The target was a bacterial YchJ-like middle NTF2-like domain-containing protein.

Target sequence: MKNCYCSSDRPFADCCQLFLEGKAKPSTAEALMRSRYSAYVTVDVAYLLKTTHPSTRKLHNAETIENWAKSNSWQRLEIISIVDGGEKDKQGIVEFKVFYLDSESKPQIHHERSNFAKELGKWFFVDGKIIEIII

Starting nanobody, numbered sequentially along the chain: QVQLQESGGGLVQAGGSLRLSCAASGITFNFAVVAWYRQTPGKQRERIAIILMDGSTKYVDSVKGRFTISRDDAKNTMYLQMNSLIPEDTAVYYCNLVNFGSTTVDNFWGRGTQVTVSS

This is the structural model for those sequences.
């Protein structure tokens, strides 16, 4: 049985697959964020667009999302911190790192702090800020 | 200090086999992606085989079906089994380990081992 791409240590079938197939909805910002990562891994562009908040959805291009998802080899998701975003909240912030190999097989880290909002019982990704580490 | 050391290269006749080994010291294979590359003079290094973190493997077409990448995490060693060798496989072979287990990404390379396939 395949473990979920999102690194939750649960089977994919019992984790993100339920959300991607529409059999359940994420109840927290973290669950939505993990499912969106799995959507990048499986190149589920429709899921990524419909889970983006309506206020920011039109800023995203389906072809650009598809090319980004396909050109990278996604290896690991790490949740860094979560502020709010629980079942009772209407807003949440999830900071995470995504580790991947780019189109030239070079290792990369995508570090982002993302805002989420809950409307009519559904969580949405609103926008995010890329965090650059200067050492 | 992390070091990768290839072994098992050498001269082999066409149709023969070799098994390359790459032993890692100073690091474990947790959260590691491991790969083999090869390089002929005047050309860029080419990735020929990789094991991703989910355990899946990928090969370039020129070696698919003939080469097999594997790893032994208990020994911190990766391998490349090379069967049905042809002269075009002549190259310096490098092992590569990318560790995704820290707050940064660590990318390590071996020194290379020569494989020469005679006709």

All structures here were modeled, and every effect on binding is a prediction drawn from them, not a measurement.

## Design 1: V33M

V33M, in CDR1, had a strongly negative predicted effect relative to the starting nanobody. The binder's Val33 had rested against target Gln75, but with methionine the complex could not be modeled reliably. The longer side chain may have been hard to accommodate among its neighbors in this sequence. The starting nanobody remained the current lead.

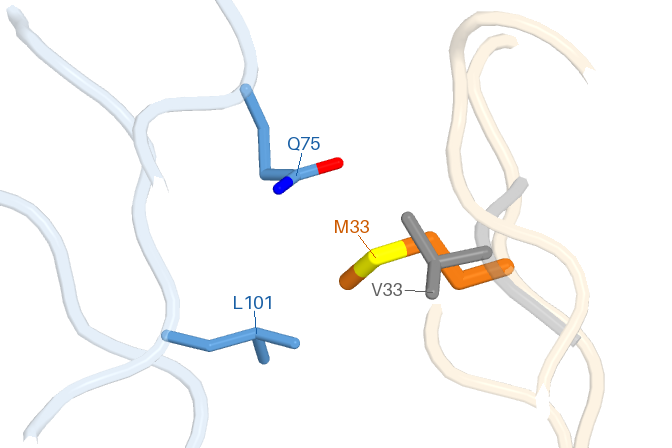
V33M near target Gln75 and Leu101, with the old side chain in gray, the new one in orange and target residues in blue. These views use one predicted model apiece and draw its polar contacts as dashes; the text follows the consensus of the predictions, so the two can differ.

## Design 2: D54P+F100W+T103D

The combination D54P+F100W+T103D came out ahead in the prediction. In CDR3, the binder's Phe100 had lain against target Gln75, Phe99, Tyr100, Leu101 and Pro107, with a backbone hydrogen bond to Arg76. Tryptophan kept all of these, reached Ile109 and added a hydrogen bond to the backbone of Gln108. Its larger ring and indole NH plausibly suited a largely nonpolar patch bordered by an available backbone carbonyl.

At binder position 103, a backbone hydrogen bond from threonine to target Lys97 gave way to a salt bridge from aspartate. The binder's Ser102 also engaged that lysine, through both backbone and side chain. In CDR2, Pro54 grazed target Lys2, whereas Asp54 had made no consistent contact. Nearby, the binder's Leu52 gained contact with target Ser73, and its Met53 lost contact with Arg76. No single mutation could be credited, and all three were carried forward in the current lead.

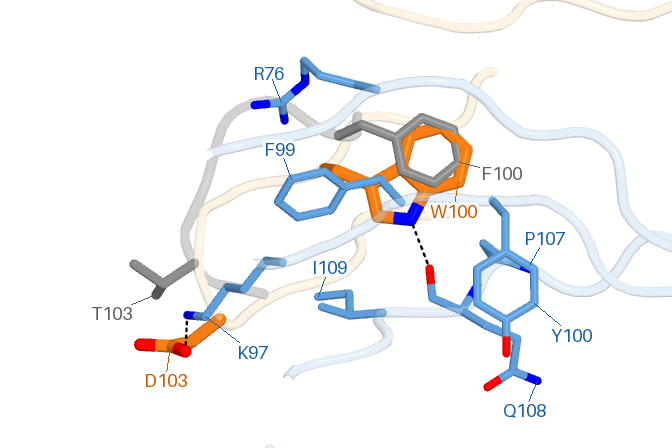
F100W and T103D with target Arg76, Lys97, Phe99, Tyr100, Pro107, Gln108 and Ile109.

## Design 3: P54S+S102N+N107S

P54S+S102N+N107S was computed to be highly unfavorable, and no dependable binding geometry emerged. In the current lead, the binder's Pro54 and Asn107 only brushed target Lys2 and Pro107, respectively, while its Ser102 was hydrogen-bonded to Lys97. Replacing that small hydroxyl with a longer amide may have disrupted the bonding, although the other two mutations could also have contributed. None was kept.

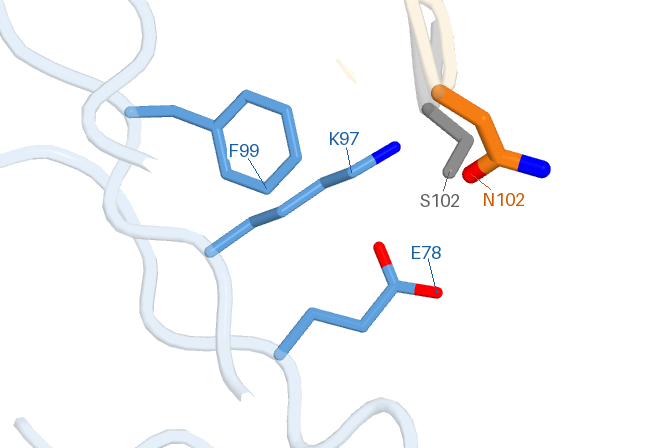
S102N with target Glu78, Lys97 and Phe99.

## Design 4: V33M

V33M, now made in the design 2 background, fell far behind the current lead in the prediction. The binder's Val33 again started against target Gln75, and the methionine variant again lacked a trustworthy model of the complex. The three mutations acquired so far were evidently not enough to accommodate it, and valine stayed.

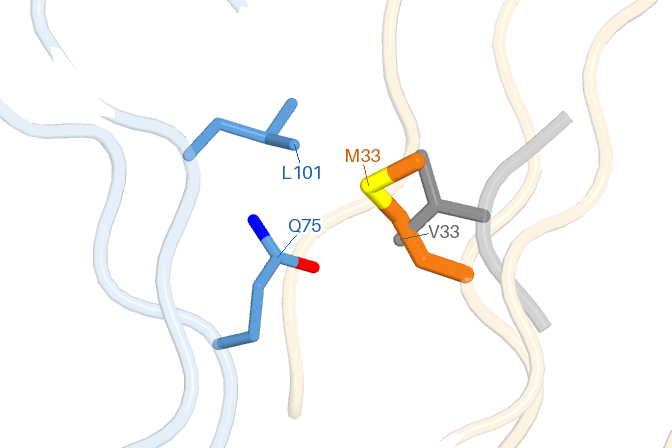
V33M with target Gln75 and Leu101.

## Design 5: G101K

For G101K, the predicted effect was essentially neutral. Glycine and lysine at this CDR3 position both made only marginal contact with target Phe99 and Ile109, and the binder's Val105 lost its packing against Ile109. The lysine probably pointed toward solvent, where its length and charge would add little. The current lead was unchanged.

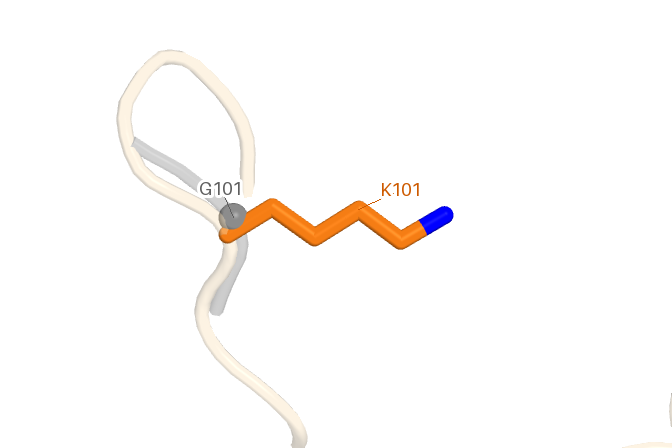
G101K, with no target residue close enough to be drawn.

## Design 6: D103G

D103G was computed to be strongly unfavorable. It removed the binder carboxylate that had paired with target Lys97, and the nanobody could no longer be placed with confidence. As a lone mutation, it gave direct support for the importance of Asp103 in this background. The lost salt bridge was a likely cause, though glycine may also have loosened CDR3. Aspartate was retained.

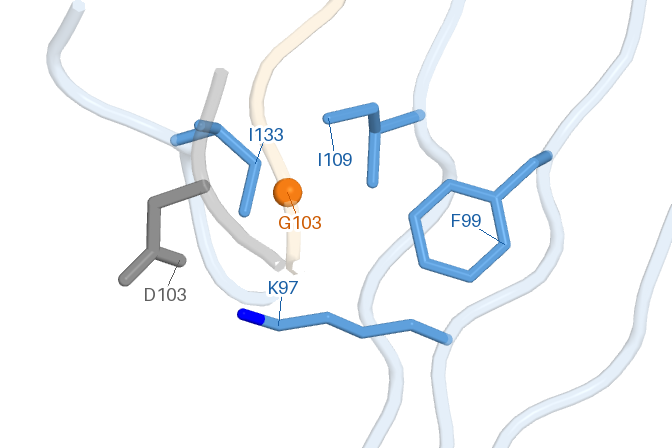
D103G, laid onto the earlier design's pose, with target Lys97, Phe99, Ile109 and Ile133.

## Design 7: L52F

With L52F, the design came out behind in the prediction. The binder's Leu52 had touched both Ser73 and Gln75 on a target strand, whereas phenylalanine retained only Ser73. A rigid, flat ring may have fitted this polar surface less well than the smaller, more adaptable leucine. The mutation was not adopted.

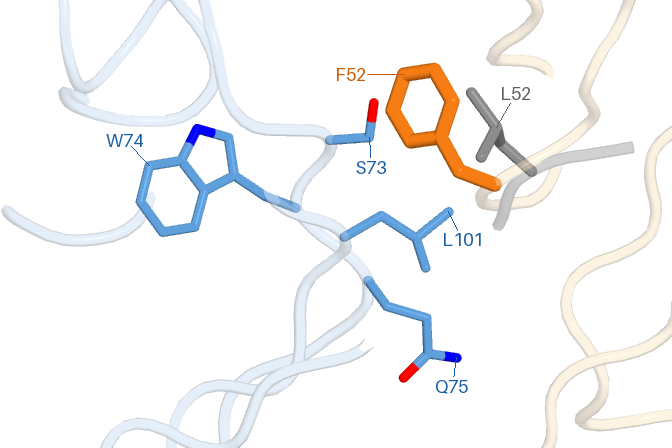
L52F with target Ser73, Trp74, Gln75 and Leu101.

## Design 8: T104V

The predicted effect of T104V was sharply negative, and the position of the nanobody became uncertain. The binder's Thr104 had only skimmed target Ile109, so its contacts did not explain the result. Because valine has nearly the same shape but lacks the hydroxyl, that group may have helped to organize CDR3 or keep it solvated. Threonine stayed.

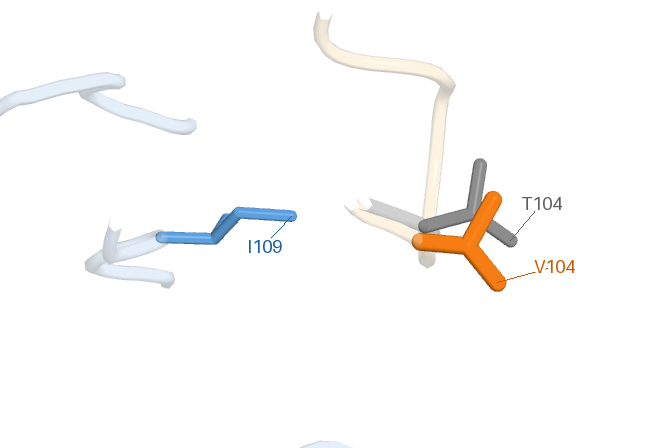
T104V beside target Ile109.

## Design 9: S102N+N107K

S102N+N107K was computed to be unfavorable and yielded no reliable model of the complex. It replaced the binder serine that bonded to target Lys97 and the asparagine that lightly touched target Pro107. S102N was shared with design 3, which suggested that serine suited the lysine better than asparagine did. However, both designs also altered binder position 107, so the cause remained unresolved. The current lead stood.

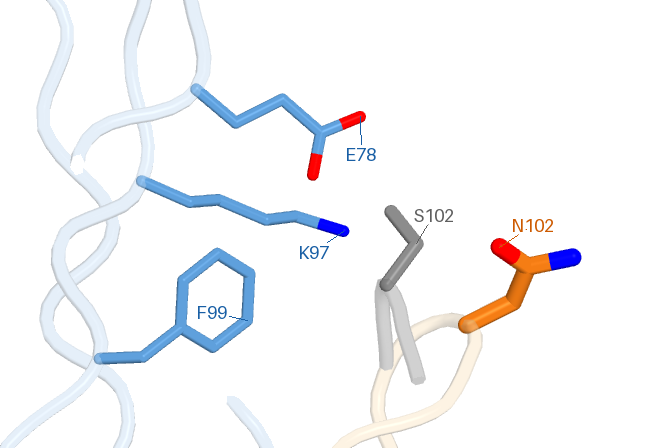
S102N near target Glu78, Lys97 and Phe99.

## Design 10: L52Q+P54A

L52Q+P54A finished about level with the current lead in the prediction. The binder's Gln52 formed a hydrogen bond to target Ser73 in place of leucine's packing against Ser73 and Gln75, and Ala54 lost proline's faint contact with target Lys2. Elsewhere, the binder's Tyr37 and Met53 gained contacts with target Ser105 and Arg76, respectively. Its Trp100 lost the backbone hydrogen bond to Arg76, and its Val105 lost packing against Ile109. Gains and losses appeared to cancel, and neither mutation was carried forward.

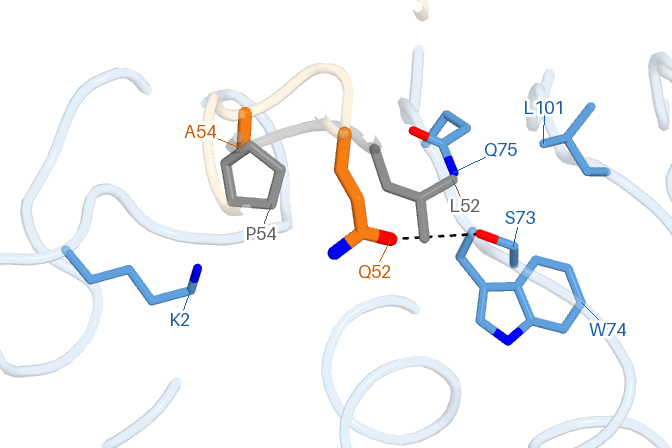
L52Q and P54A with target Lys2, Ser73, Trp74, Gln75 and Leu101.

## Design 11: M53I+T104S

M53I+T104S had a negative predicted effect, which the contacts did not account for. Like methionine, the binder's Ile53 lay against target Gln75 and bonded to it through the backbone, while Ser104 kept threonine's slight contact with target Ile109. Adding a β-branch at one position or removing it at the other may have shifted the loops' preferred shapes. Both mutations were discarded.

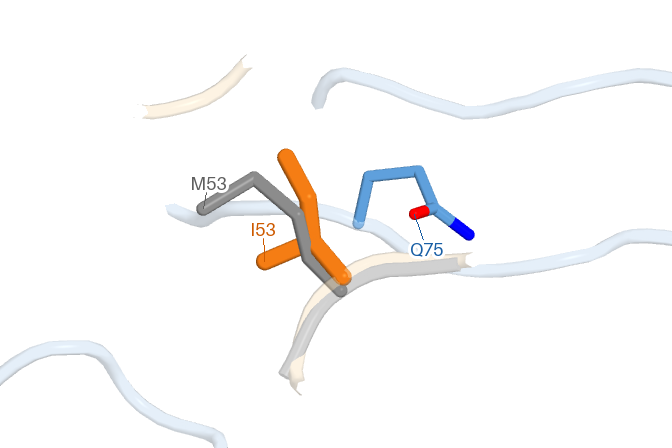
M53I beside target Gln75.

## Design 12: P54L+D103T+T104D

The prediction placed P54L+D103T+T104D far behind the current lead, without a credible bound arrangement. The mutations replaced the binder's salt bridge partner for target Lys97 and two residues in light contact with target Lys2 and Ile109. Moving the negative charge one position along CDR3 apparently did not substitute for Asp103. Threonine at 103 had been compatible with the starting complex, however, so the other two mutations may have shared responsibility. None was retained.

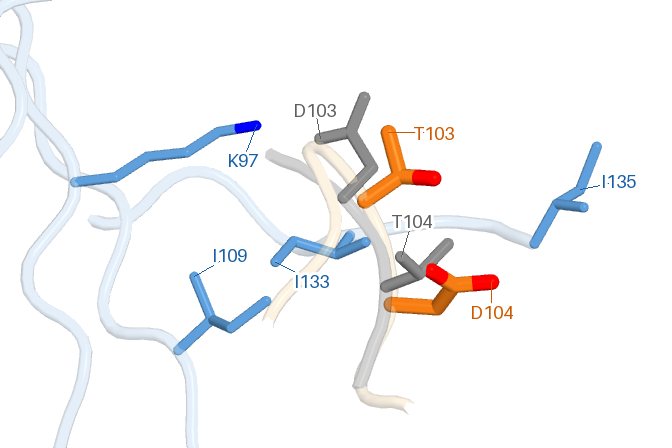
D103T and T104D with target Lys97, Ile109, Ile133 and Ile135.

## Design 13: G101M+D103E

G101M+D103E was computed to be very unfavorable, and the modeled complex was again unreliable. The binder's Gly101 had made little contact with target Phe99 and Ile109 and had tolerated lysine, so suspicion fell more on D103E. Glutamate preserved the charge, but its extra methylene may have misplaced the carboxylate relative to target Lys97. Neither mutation was tested alone, and neither was kept.

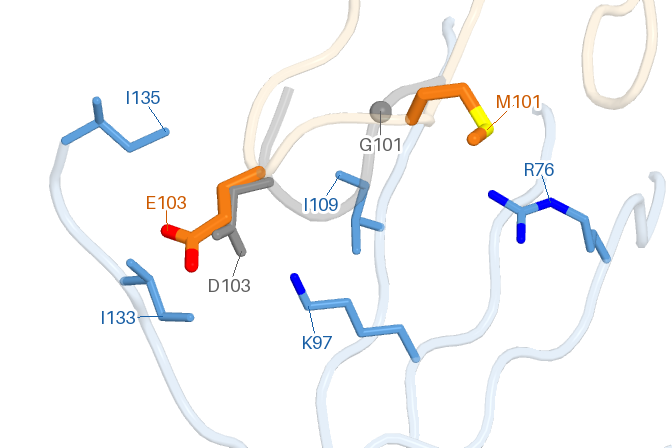
D103E and G101M with target Arg76, Lys97, Ile109, Ile133 and Ile135.

## Design 14: V33M+N99R

V33M+N99R came out far ahead in the prediction. The binder's Met33 lay against target Leu101, exchanging valine's contact with polar Gln75 for a hydrophobic partner. At binder position 99 in CDR3, neither asparagine nor arginine contacted the target consistently. The binder also gained a backbone hydrogen bond from Phe31 to target Gln75, a hydrogen bond from framework Arg47 to Ser73, and packing of Pro54 against Asn3.

V33M alone had been strongly unfavorable in this same background, so N99R made the difference, perhaps by adjusting the loops so that methionine could reach target Leu101. Whether N99R would have helped without Met33 was not tested. Both mutations entered the current lead.

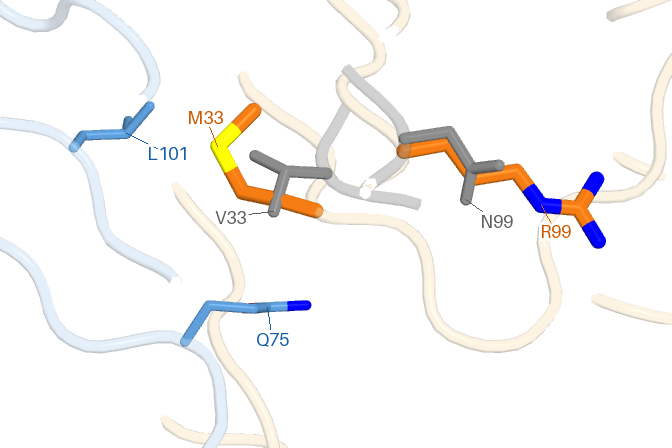
V33M and N99R, with target Gln75 and Leu101.

## Design 15: I51Y

I51Y had a large negative predicted effect and left the binding mode unresolved. The binder's Ile51 had made only glancing contact with target Gln75. This position commonly faces the nanobody core at the base of CDR2, so a bulky tyrosine may have distorted the loop. Isoleucine was retained.

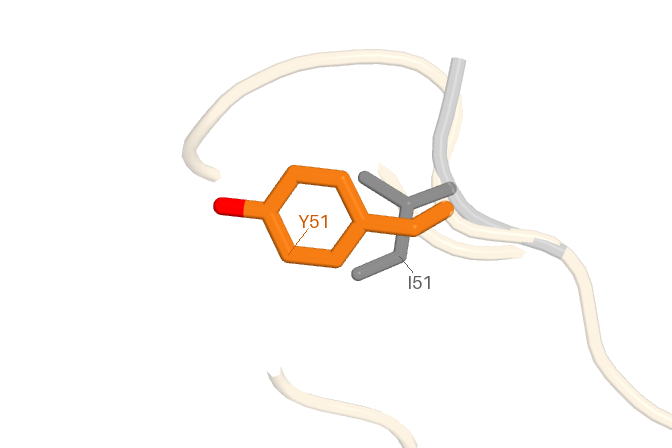
I51Y, laid onto the earlier design's pose, with no target residue close enough to be drawn.

## Design 16: K58Y

K58Y was computed to be favorable. Neither lysine nor tyrosine at this CDR2 position made a persistent contact with the target, so the contacts offered no direct explanation. Removing a positive charge or steadying the loop with an aromatic ring may have helped indirectly. The mutation was carried forward.

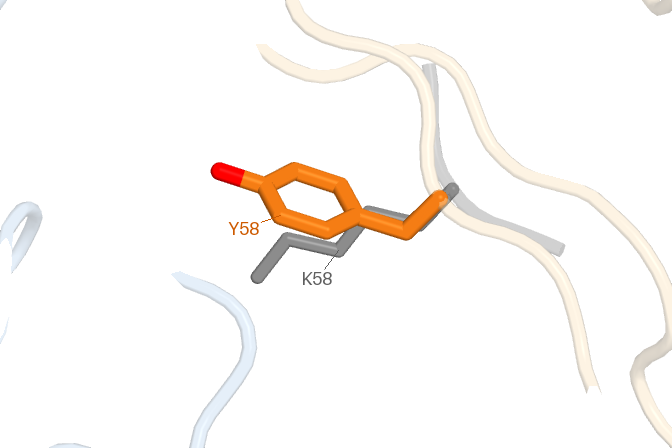
K58Y, with no target residue near enough to be drawn.

## Final design and target preferences

Design 16 was the best overall and came out far ahead of the starting nanobody in the prediction, with a confidently modeled interface. It carried V33M+D54P+K58Y+N99R+F100W+T103D.

Final sequence: QVQLQESGGGLVQAGGSLRLSCAASGITFNFAMVAWYRQTPGKQRERIAIILMPGSTYYVDSVKGRFTISRDDAKNTMYLQMNSLIPEDTAVYYCNLVRWGSDTVDNFWGRGTQVTVSS

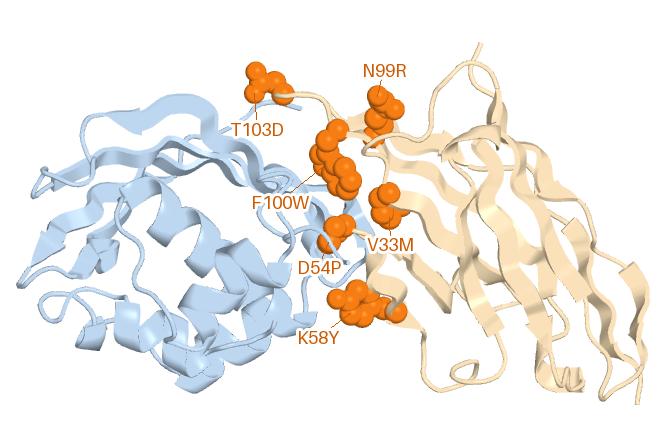
The whole final complex, with the target in pale blue, the binder in pale orange and side chains that differ from the start as orange spheres.

The predictions favored a large aromatic residue at binder position 100, where tryptophan covered target Gln75, Phe99, Tyr100, Leu101, Pro107 and Ile109 and hydrogen-bonded to Arg76 and the Gln108 backbone. The binder's Val98, Val105 and Asn107 added packing around target Pro107. Opposite target Lys97, the preferred residues were short and polar: Ser102 for hydrogen bonds and Asp103 for a salt bridge.

Target Gln75 accepted the close approach of the binder's Phe31 and Met53, both bonding through the backbone, with Leu52 alongside. Framework Arg47 supplied hydrogen bonds to target Ser73 and Ser105. At the target's N-terminal loop, the binder's Pro54 lay against Lys2, Asn3 and Tyr5, and its Ser56 bonded to Lys2. The binder's Met33 provided a hydrophobic partner for target Leu101 but was favored only with Arg99, which, like Tyr58, appeared to act without direct contact.

The predictions argued against V33M on its own, Tyr51 or Phe52 in CDR2, glycine in place of Asp103, and valine in place of Thr104. Other replacements at binder positions 53, 102, 103, 104 and 107 were disfavored only in combinations, so the evidence against each was weaker.